# Refining a nanobody against a Micromonosporaceae DUF6993 domain-containing protein

Target sequence: MVADPTGPQAGALPNHAGNNGWKQRHELSAADQRTGQKLAAQIRPRLEALRAAGDFAPASTQRALLDLGIKADAIEVTAMRPPTGQETPPTGAVYAVHFANVGCVIGDVRPERVMVEITGSAAEFGCLEPFSH

Starting nanobody: QVQLVESGGGLVQAGGSLRLSCAASGYTSSLRLMGWFRQAPGKEREGVAAMFTRSGSTLYADSVKGRFTISRDKGKNTVYLQMDSLKPEDTATYYCAAAESLFTGLGERHWGQGTQVTVSS

The target site combines acidic residues (Asp73, Glu76, Glu124, Glu129), nonpolar surfaces (Ala74, Val94, Ala96, Phe125) and accessible backbone at Cys127. All structures and binding effects here are computed, not measured.

Each trial swaps binder residues in the incumbent, the best design so far. Numbering is sequential along each chain and follows no antibody scheme.

## Trial 1

What do Arg32Met, Arg54His and Leu59Thr do to the starting design?

Predicted affinity falls. The binder's Arg32 forms a salt bridge with target Glu76, Arg54 rests against target Asp73, and Leu59 covers target Asn101 and Phe125. The variant has no reliable pose, but removing positive charge beside two acids plausibly hurts.

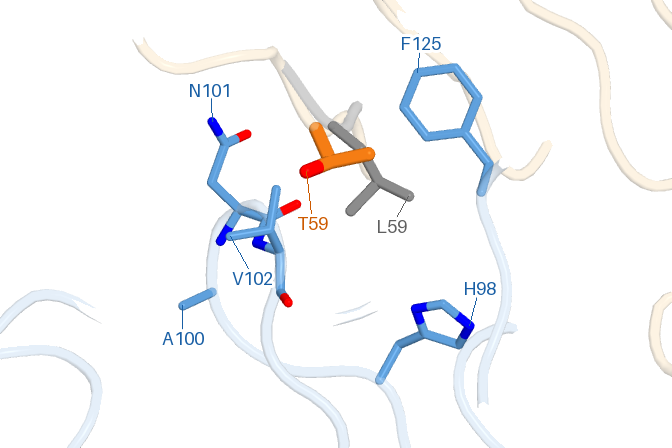
Leu59Thr overlaid on the incumbent's pose, with the old side chain gray, the new one orange, and target residues including Asn101 and Phe125 blue. Throughout, dashed lines are the polar contacts of just the one model drawn; the discussion ignores those that don't recur across predictions.

## Trial 2

How do Leu59Glu, Ser101Arg, Phe103Met and Thr104Leu fare?

The variant is predicted to bind worse, and its placement is uncertain. In the incumbent's CDR3 loop, Ser101 hydrogen-bonds to target Glu76, while Phe103 lies across target Val94, Tyr95 and Ala96. Arginine may be too long to replace serine, and methionine lacks the ring's broad face.

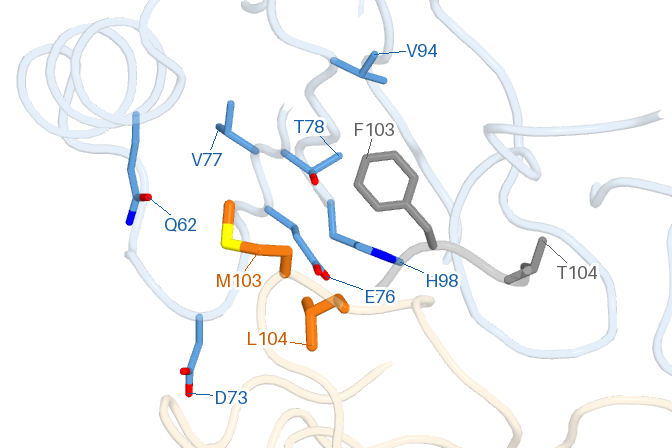
Phe103Met and Thr104Leu overlaid on the incumbent's pose, with target Glu76, Thr78 and Val94.

## Trial 3

What follows from Ser30Gly, Phe103Met, Thr104Val and Leu106Arg?

The set is predicted to be deleterious, with no dependable pose. Binder Ser30 and Leu106 make little or no contact, so suspicion falls on Phe103 and on Thr104, which pairs backbones with target Cys127. No swap is isolated, however.

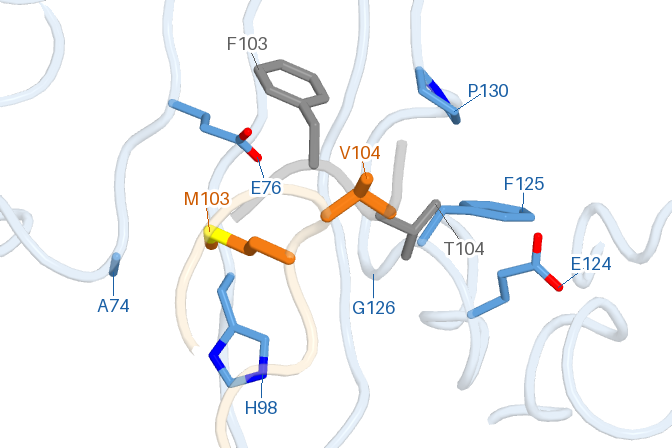
Phe103Met and Thr104Val with target Glu76, Phe125 and Pro130.

## Trial 4

Do Arg32Lys, Leu59Glu and Leu102Met help or hurt?

Predicted affinity drops. Binder Arg32 hydrogen-bonds to the target backbone at Asp73 and Ile75, a network lysine may not reproduce despite its charge. Glutamate at 59 could also sit poorly beside target Phe125. Without a trustworthy pose, both explanations are tentative.

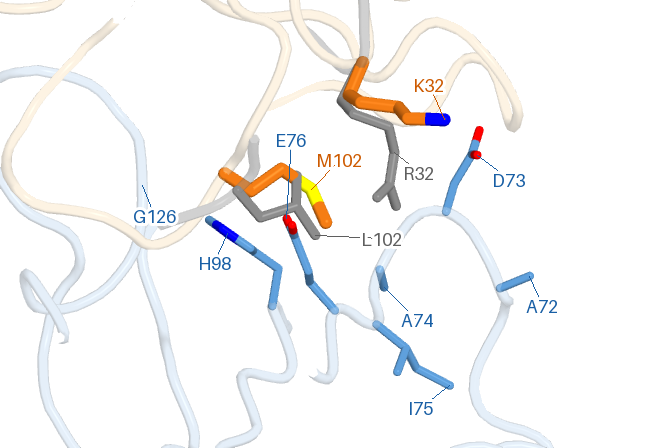
Leu102Met and Arg32Lys overlaid on the incumbent's pose, with target Asp73, Ile75 and Glu76.

## Trial 5

What about Arg32Tyr, Arg54Gly, Thr58Lys and Thr104Val?

This variant is predicted to bind worse, so the starting design stays. Its contacts are unresolved. Both arginines facing target Asp73 disappear, and a lysine at binder position 58, previously without steady contact, probably cannot compensate.

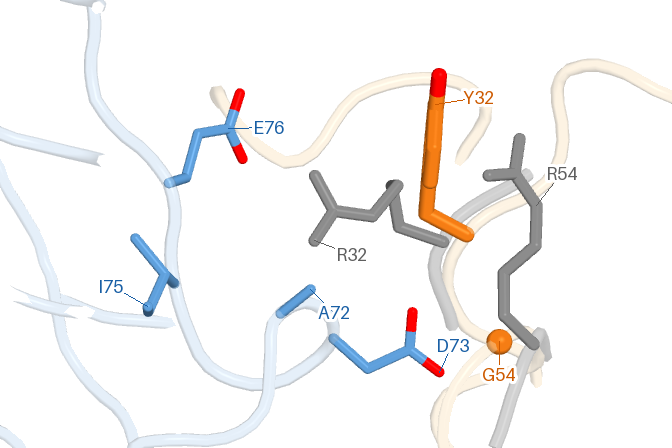
Arg32Tyr and Arg54Gly overlaid on the incumbent's pose, with target Asp73 and Glu76.

## Trial 6

How does the binder respond to Phe52Leu, Leu59Met and Thr104Val?

Predicted affinity rises sharply, and all three swaps enter the incumbent. Leu52 keeps target Asp73 and Ala74 but releases His98, which the flexible Met59 now reaches alongside target Asn101 and Phe125. Val104 trades target Trp22, Gly126 and Cys127 for nonpolar Pro130.

The pose shifts: binder Phe103 takes up a backbone hydrogen bond with target Cys127, and binder Arg45 gains a salt bridge to target Glu124. Better nonpolar fit may be responsible, but credit belongs to the combination, and Thr104Val also appears in two losing sets.

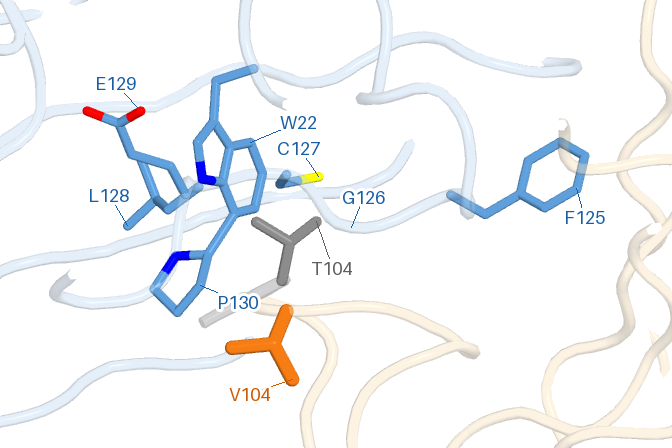
Thr104Val with target Trp22, Cys127 and Pro130.

## Trial 7

What comes of Ser55Ala, Leu102Glu, Gly105Gln and Leu106Val?

Predicted affinity falls steeply, and no clear pose emerges. Alanine lacks the hydroxyl that Ser55 offers target Asp73. Leu102 nestles against target Ala74, Ile75 and Glu76, where glutamate would probably bury a charge beside another acid.

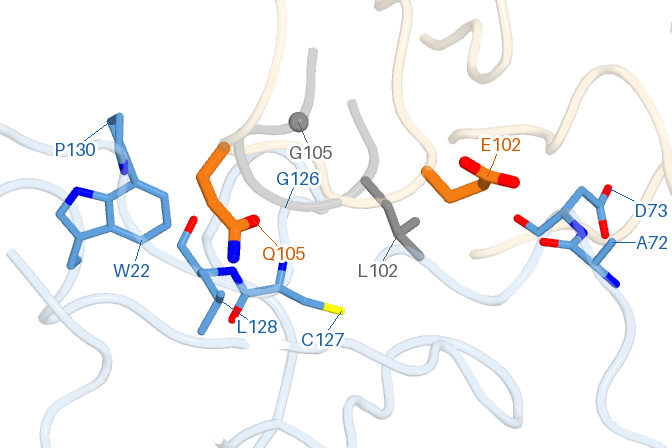
Leu102Glu and Gly105Gln overlaid on the incumbent's pose, with target Asp73, Gly126 and Cys127.

## Trial 8

What does Ala50Val do alone?

It is predicted to be strongly deleterious. The methyl group of Ala50 sits against target Phe125. The variant cannot be placed reliably, but the likely inference is that a branched side chain has no room here.

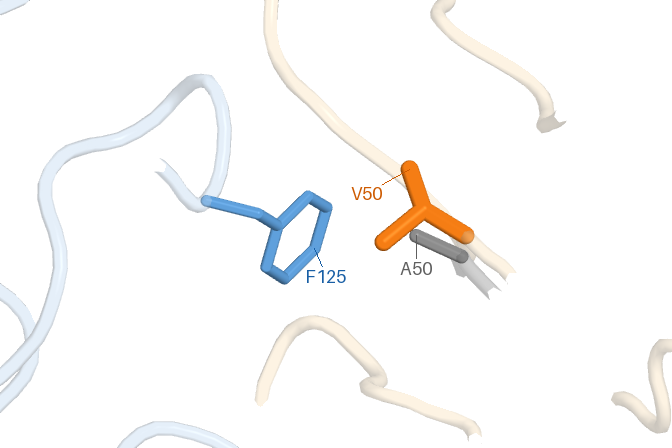
Ala50Val with target Phe125.

## Trial 9

How do Arg32Tyr, Leu52Phe, Thr58Lys and Met59Leu compare with the incumbent?

The variant is predicted to bind far worse, with uncertain contacts. It undoes two swaps from trial 6, including the methionine that reaches target His98, and removes the arginine paired with target Glu76. Either loss could matter.

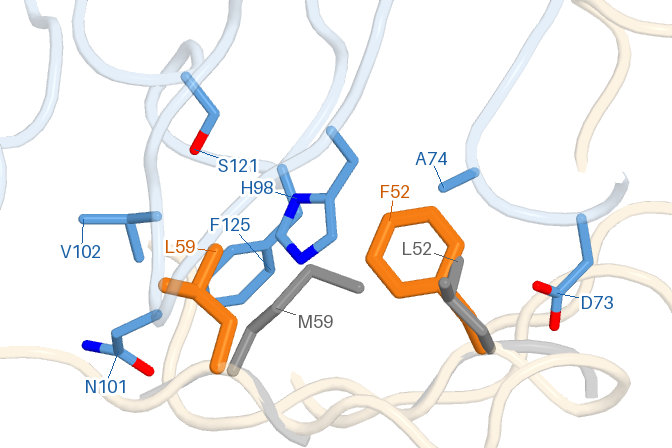
Met59Leu and Leu52Phe overlaid on the incumbent's pose, with target Asp73, His98 and Phe125.

## Trial 10

What is the effect of Leu33Met?

The modelled interface improves, and Met33 is kept. Leucine only grazes target Phe125, whereas methionine settles against it. The longer, unbranched chain seems to close a gap, and sulfur generally interacts well with aromatic rings.

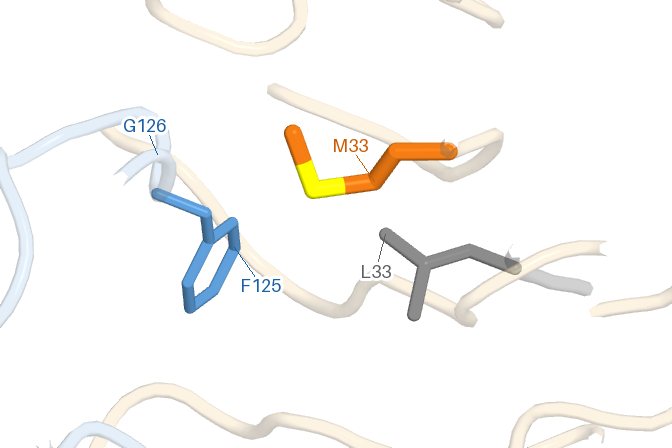
Leu33Met with target Phe125 and Gly126.

## Trial 11

Where do Leu31Phe, Ser57Thr, Gly105Ser and Leu106Lys lead?

Predicted affinity rises, and all four carry forward. Position 106 exchanges a backbone hydrogen bond with target Glu124 for a salt bridge to target Glu129 and a hydrogen bond to target Thr78, despite the target's positive Arg81 nearby. Phe31 makes no steady contact, and Thr57 and Ser105 only brush the target, so lysine is the likeliest contributor, though it is not tested alone.

As the pose shifts, binder Phe37 and Val104 meet target Glu124, and binder Phe103 moves from target Thr78 to Glu129. Binder Arg45 loses its salt bridge, and Met59 leaves target Asn101.

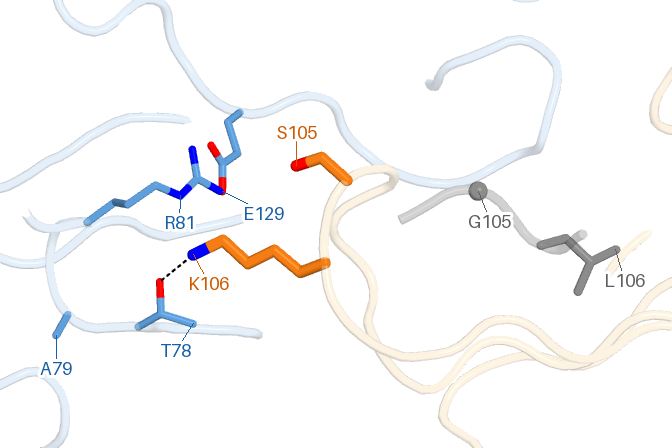
Leu106Lys and Gly105Ser with target Thr78, Arg81 and Glu129, the old binder overlaid on the new pose.

## Trial 12

What happens with Arg54Gly, Leu102Phe and Phe103Ile?

The modelled interface deteriorates greatly. In a shifted pose, Gly54 loses the backbone hydrogen bond to target Asp73. Phe102 keeps its backbone bonds but trades packing against target Ile75 and Glu76 for His98. Ile103 touches target Glu76 and Thr78, abandoning Val94, Tyr95, Ala96 and Glu129. Shape appears to matter even among nonpolar residues.

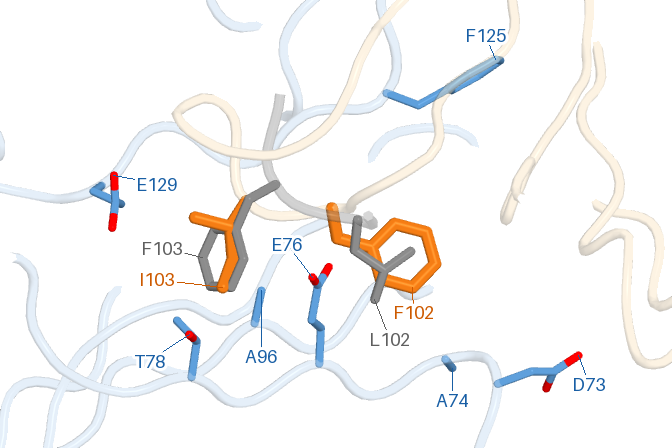
Leu102Phe and Phe103Ile with target Ala74, Glu76 and Thr78.

## Trial 13

Are Thr57Ser, Met59Leu, Phe103Met and Lys106Gln a gain or a loss?

They are predicted to be highly deleterious, leaving no credible pose. Neutral glutamine cannot keep the salt bridge to target Glu129. Replacing Met59 and Phe103 may also loosen packing around target His98 and Tyr95, respectively.

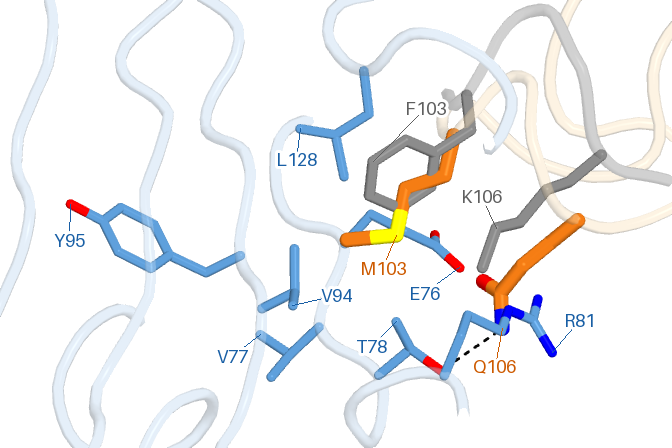
Phe103Met and Lys106Gln with target Thr78, Arg81 and Tyr95.

## Trial 14

What results from Arg32Asn, Leu52Tyr, Thr57Ser and Phe103Gly?

Predicted affinity plunges. Target Glu76 loses both the arginine that balances its charge and the ring that lies against it. The new geometry is uncertain, but glycine probably leaves a gap and makes CDR3 floppier.

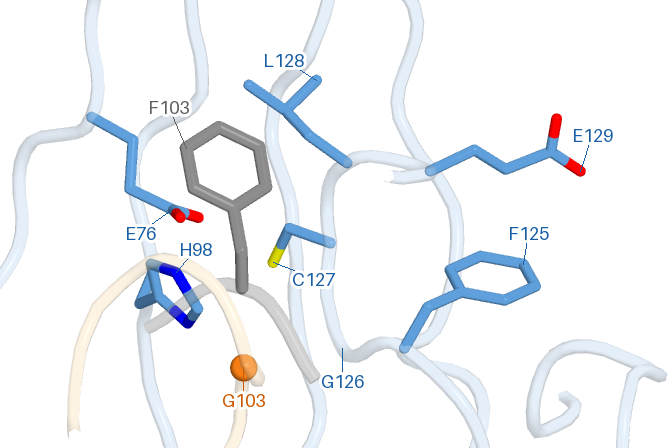
Phe103Gly with target Glu76, Cys127 and Glu129.

## Trial 15

How do Leu52His, Arg54Ala, Ser55Thr and Phe103Met play out?

The variant is predicted to bind much worse and lacks a settled pose. Binder Leu52, Arg54 and Ser55 all surround target Asp73, so changing them together may disrupt that grip while the Phe103 ring is also lost.

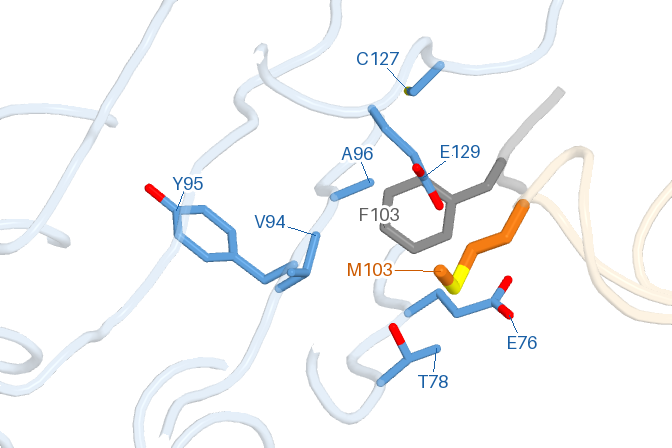
Phe103Met overlaid on the incumbent's pose, with target Val94, Tyr95 and Ala96.

## Trial 16

What does Leu102Ile change?

It is predicted to be roughly neutral, and the incumbent keeps leucine. Isoleucine preserves the backbone hydrogen bonds to target Glu76 and Cys127 while exchanging target Ala74 for Ala96. Binder Met33 loses its packing with target Phe125. Similar size and unchanged backbone bonding may explain the tolerance.

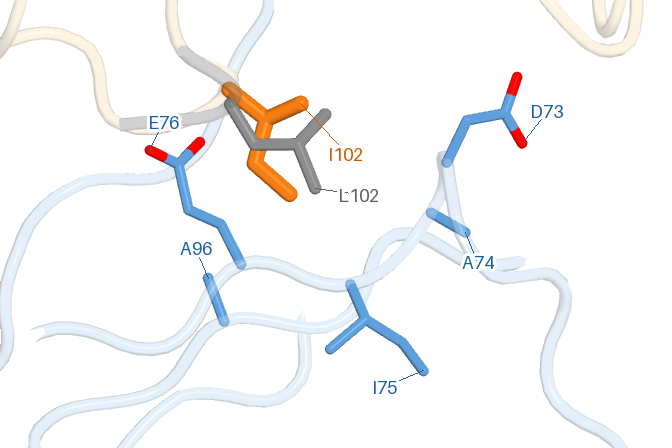
Leu102Ile with target Ala74, Glu76 and Ala96.

## Trial 17

What do Ser55Thr, Leu102Gly and Ser105Arg bring?

Predicted affinity falls sharply, and the variant's position is unclear. Glycine removes the side chain lying against target Ala74, Ile75 and Glu76, a plausible cause. Arg105 might also be repelled by target Arg81.

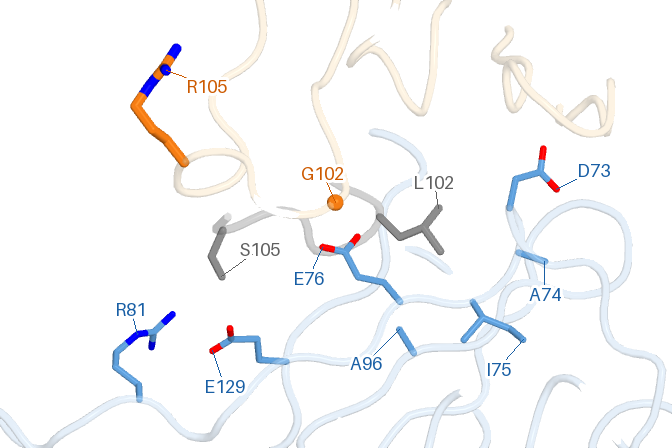
Leu102Gly and Ser105Arg overlaid on the incumbent's pose, with target Ala74, Glu76 and Arg81.

## What this target wants

The best design comes from trial 11 and is predicted to bind far better than the start. It carries Leu31Phe, Leu33Met, Phe52Leu, Ser57Thr, Leu59Met, Thr104Val, Gly105Ser and Leu106Lys.

Final nanobody: QVQLVESGGGLVQAGGSLRLSCAASGYTSSFRMMGWFRQAPGKEREGVAAMLTRSGTTMYADSVKGRFTISRDKGKNTVYLQMDSLKPEDTATYYCAAAESLFVSKGERHWGQGTQVTVSS

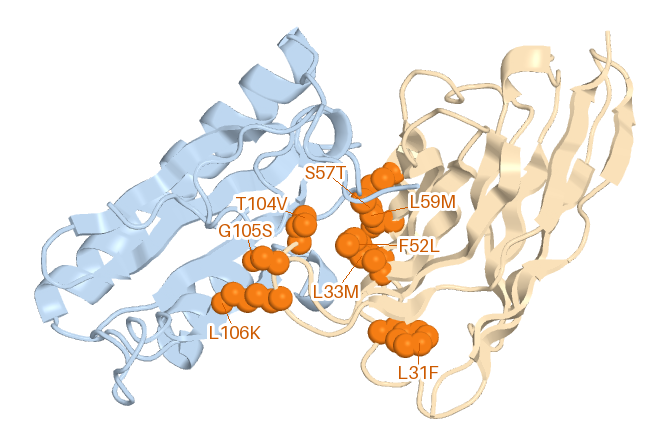
The final complex, with the target pale blue, the binder pale orange and side chains that differ from the start as orange spheres.

The predictions favor polar partners for the target's acids: binder Arg32 and Ser101 for Glu76, binder Arg54 and Ser55 for Asp73, binder Lys106 for Glu129, and binder Arg109 for Glu124. Around target Phe125, they favor a small Ala50 and flexible Met33, with Met59 supported as part of a set with Leu52 and Val104. In CDR3, they favor leucine or isoleucine at 102, an aromatic Phe103, and backbone bonds from positions 102 and 104 to target Cys127.

The clearest thing to avoid is added bulk at binder position 50. Replacing Arg32 or Phe103, or putting an acid or glycine at 102, also goes with lower predicted affinity, although that evidence comes only from combined swaps.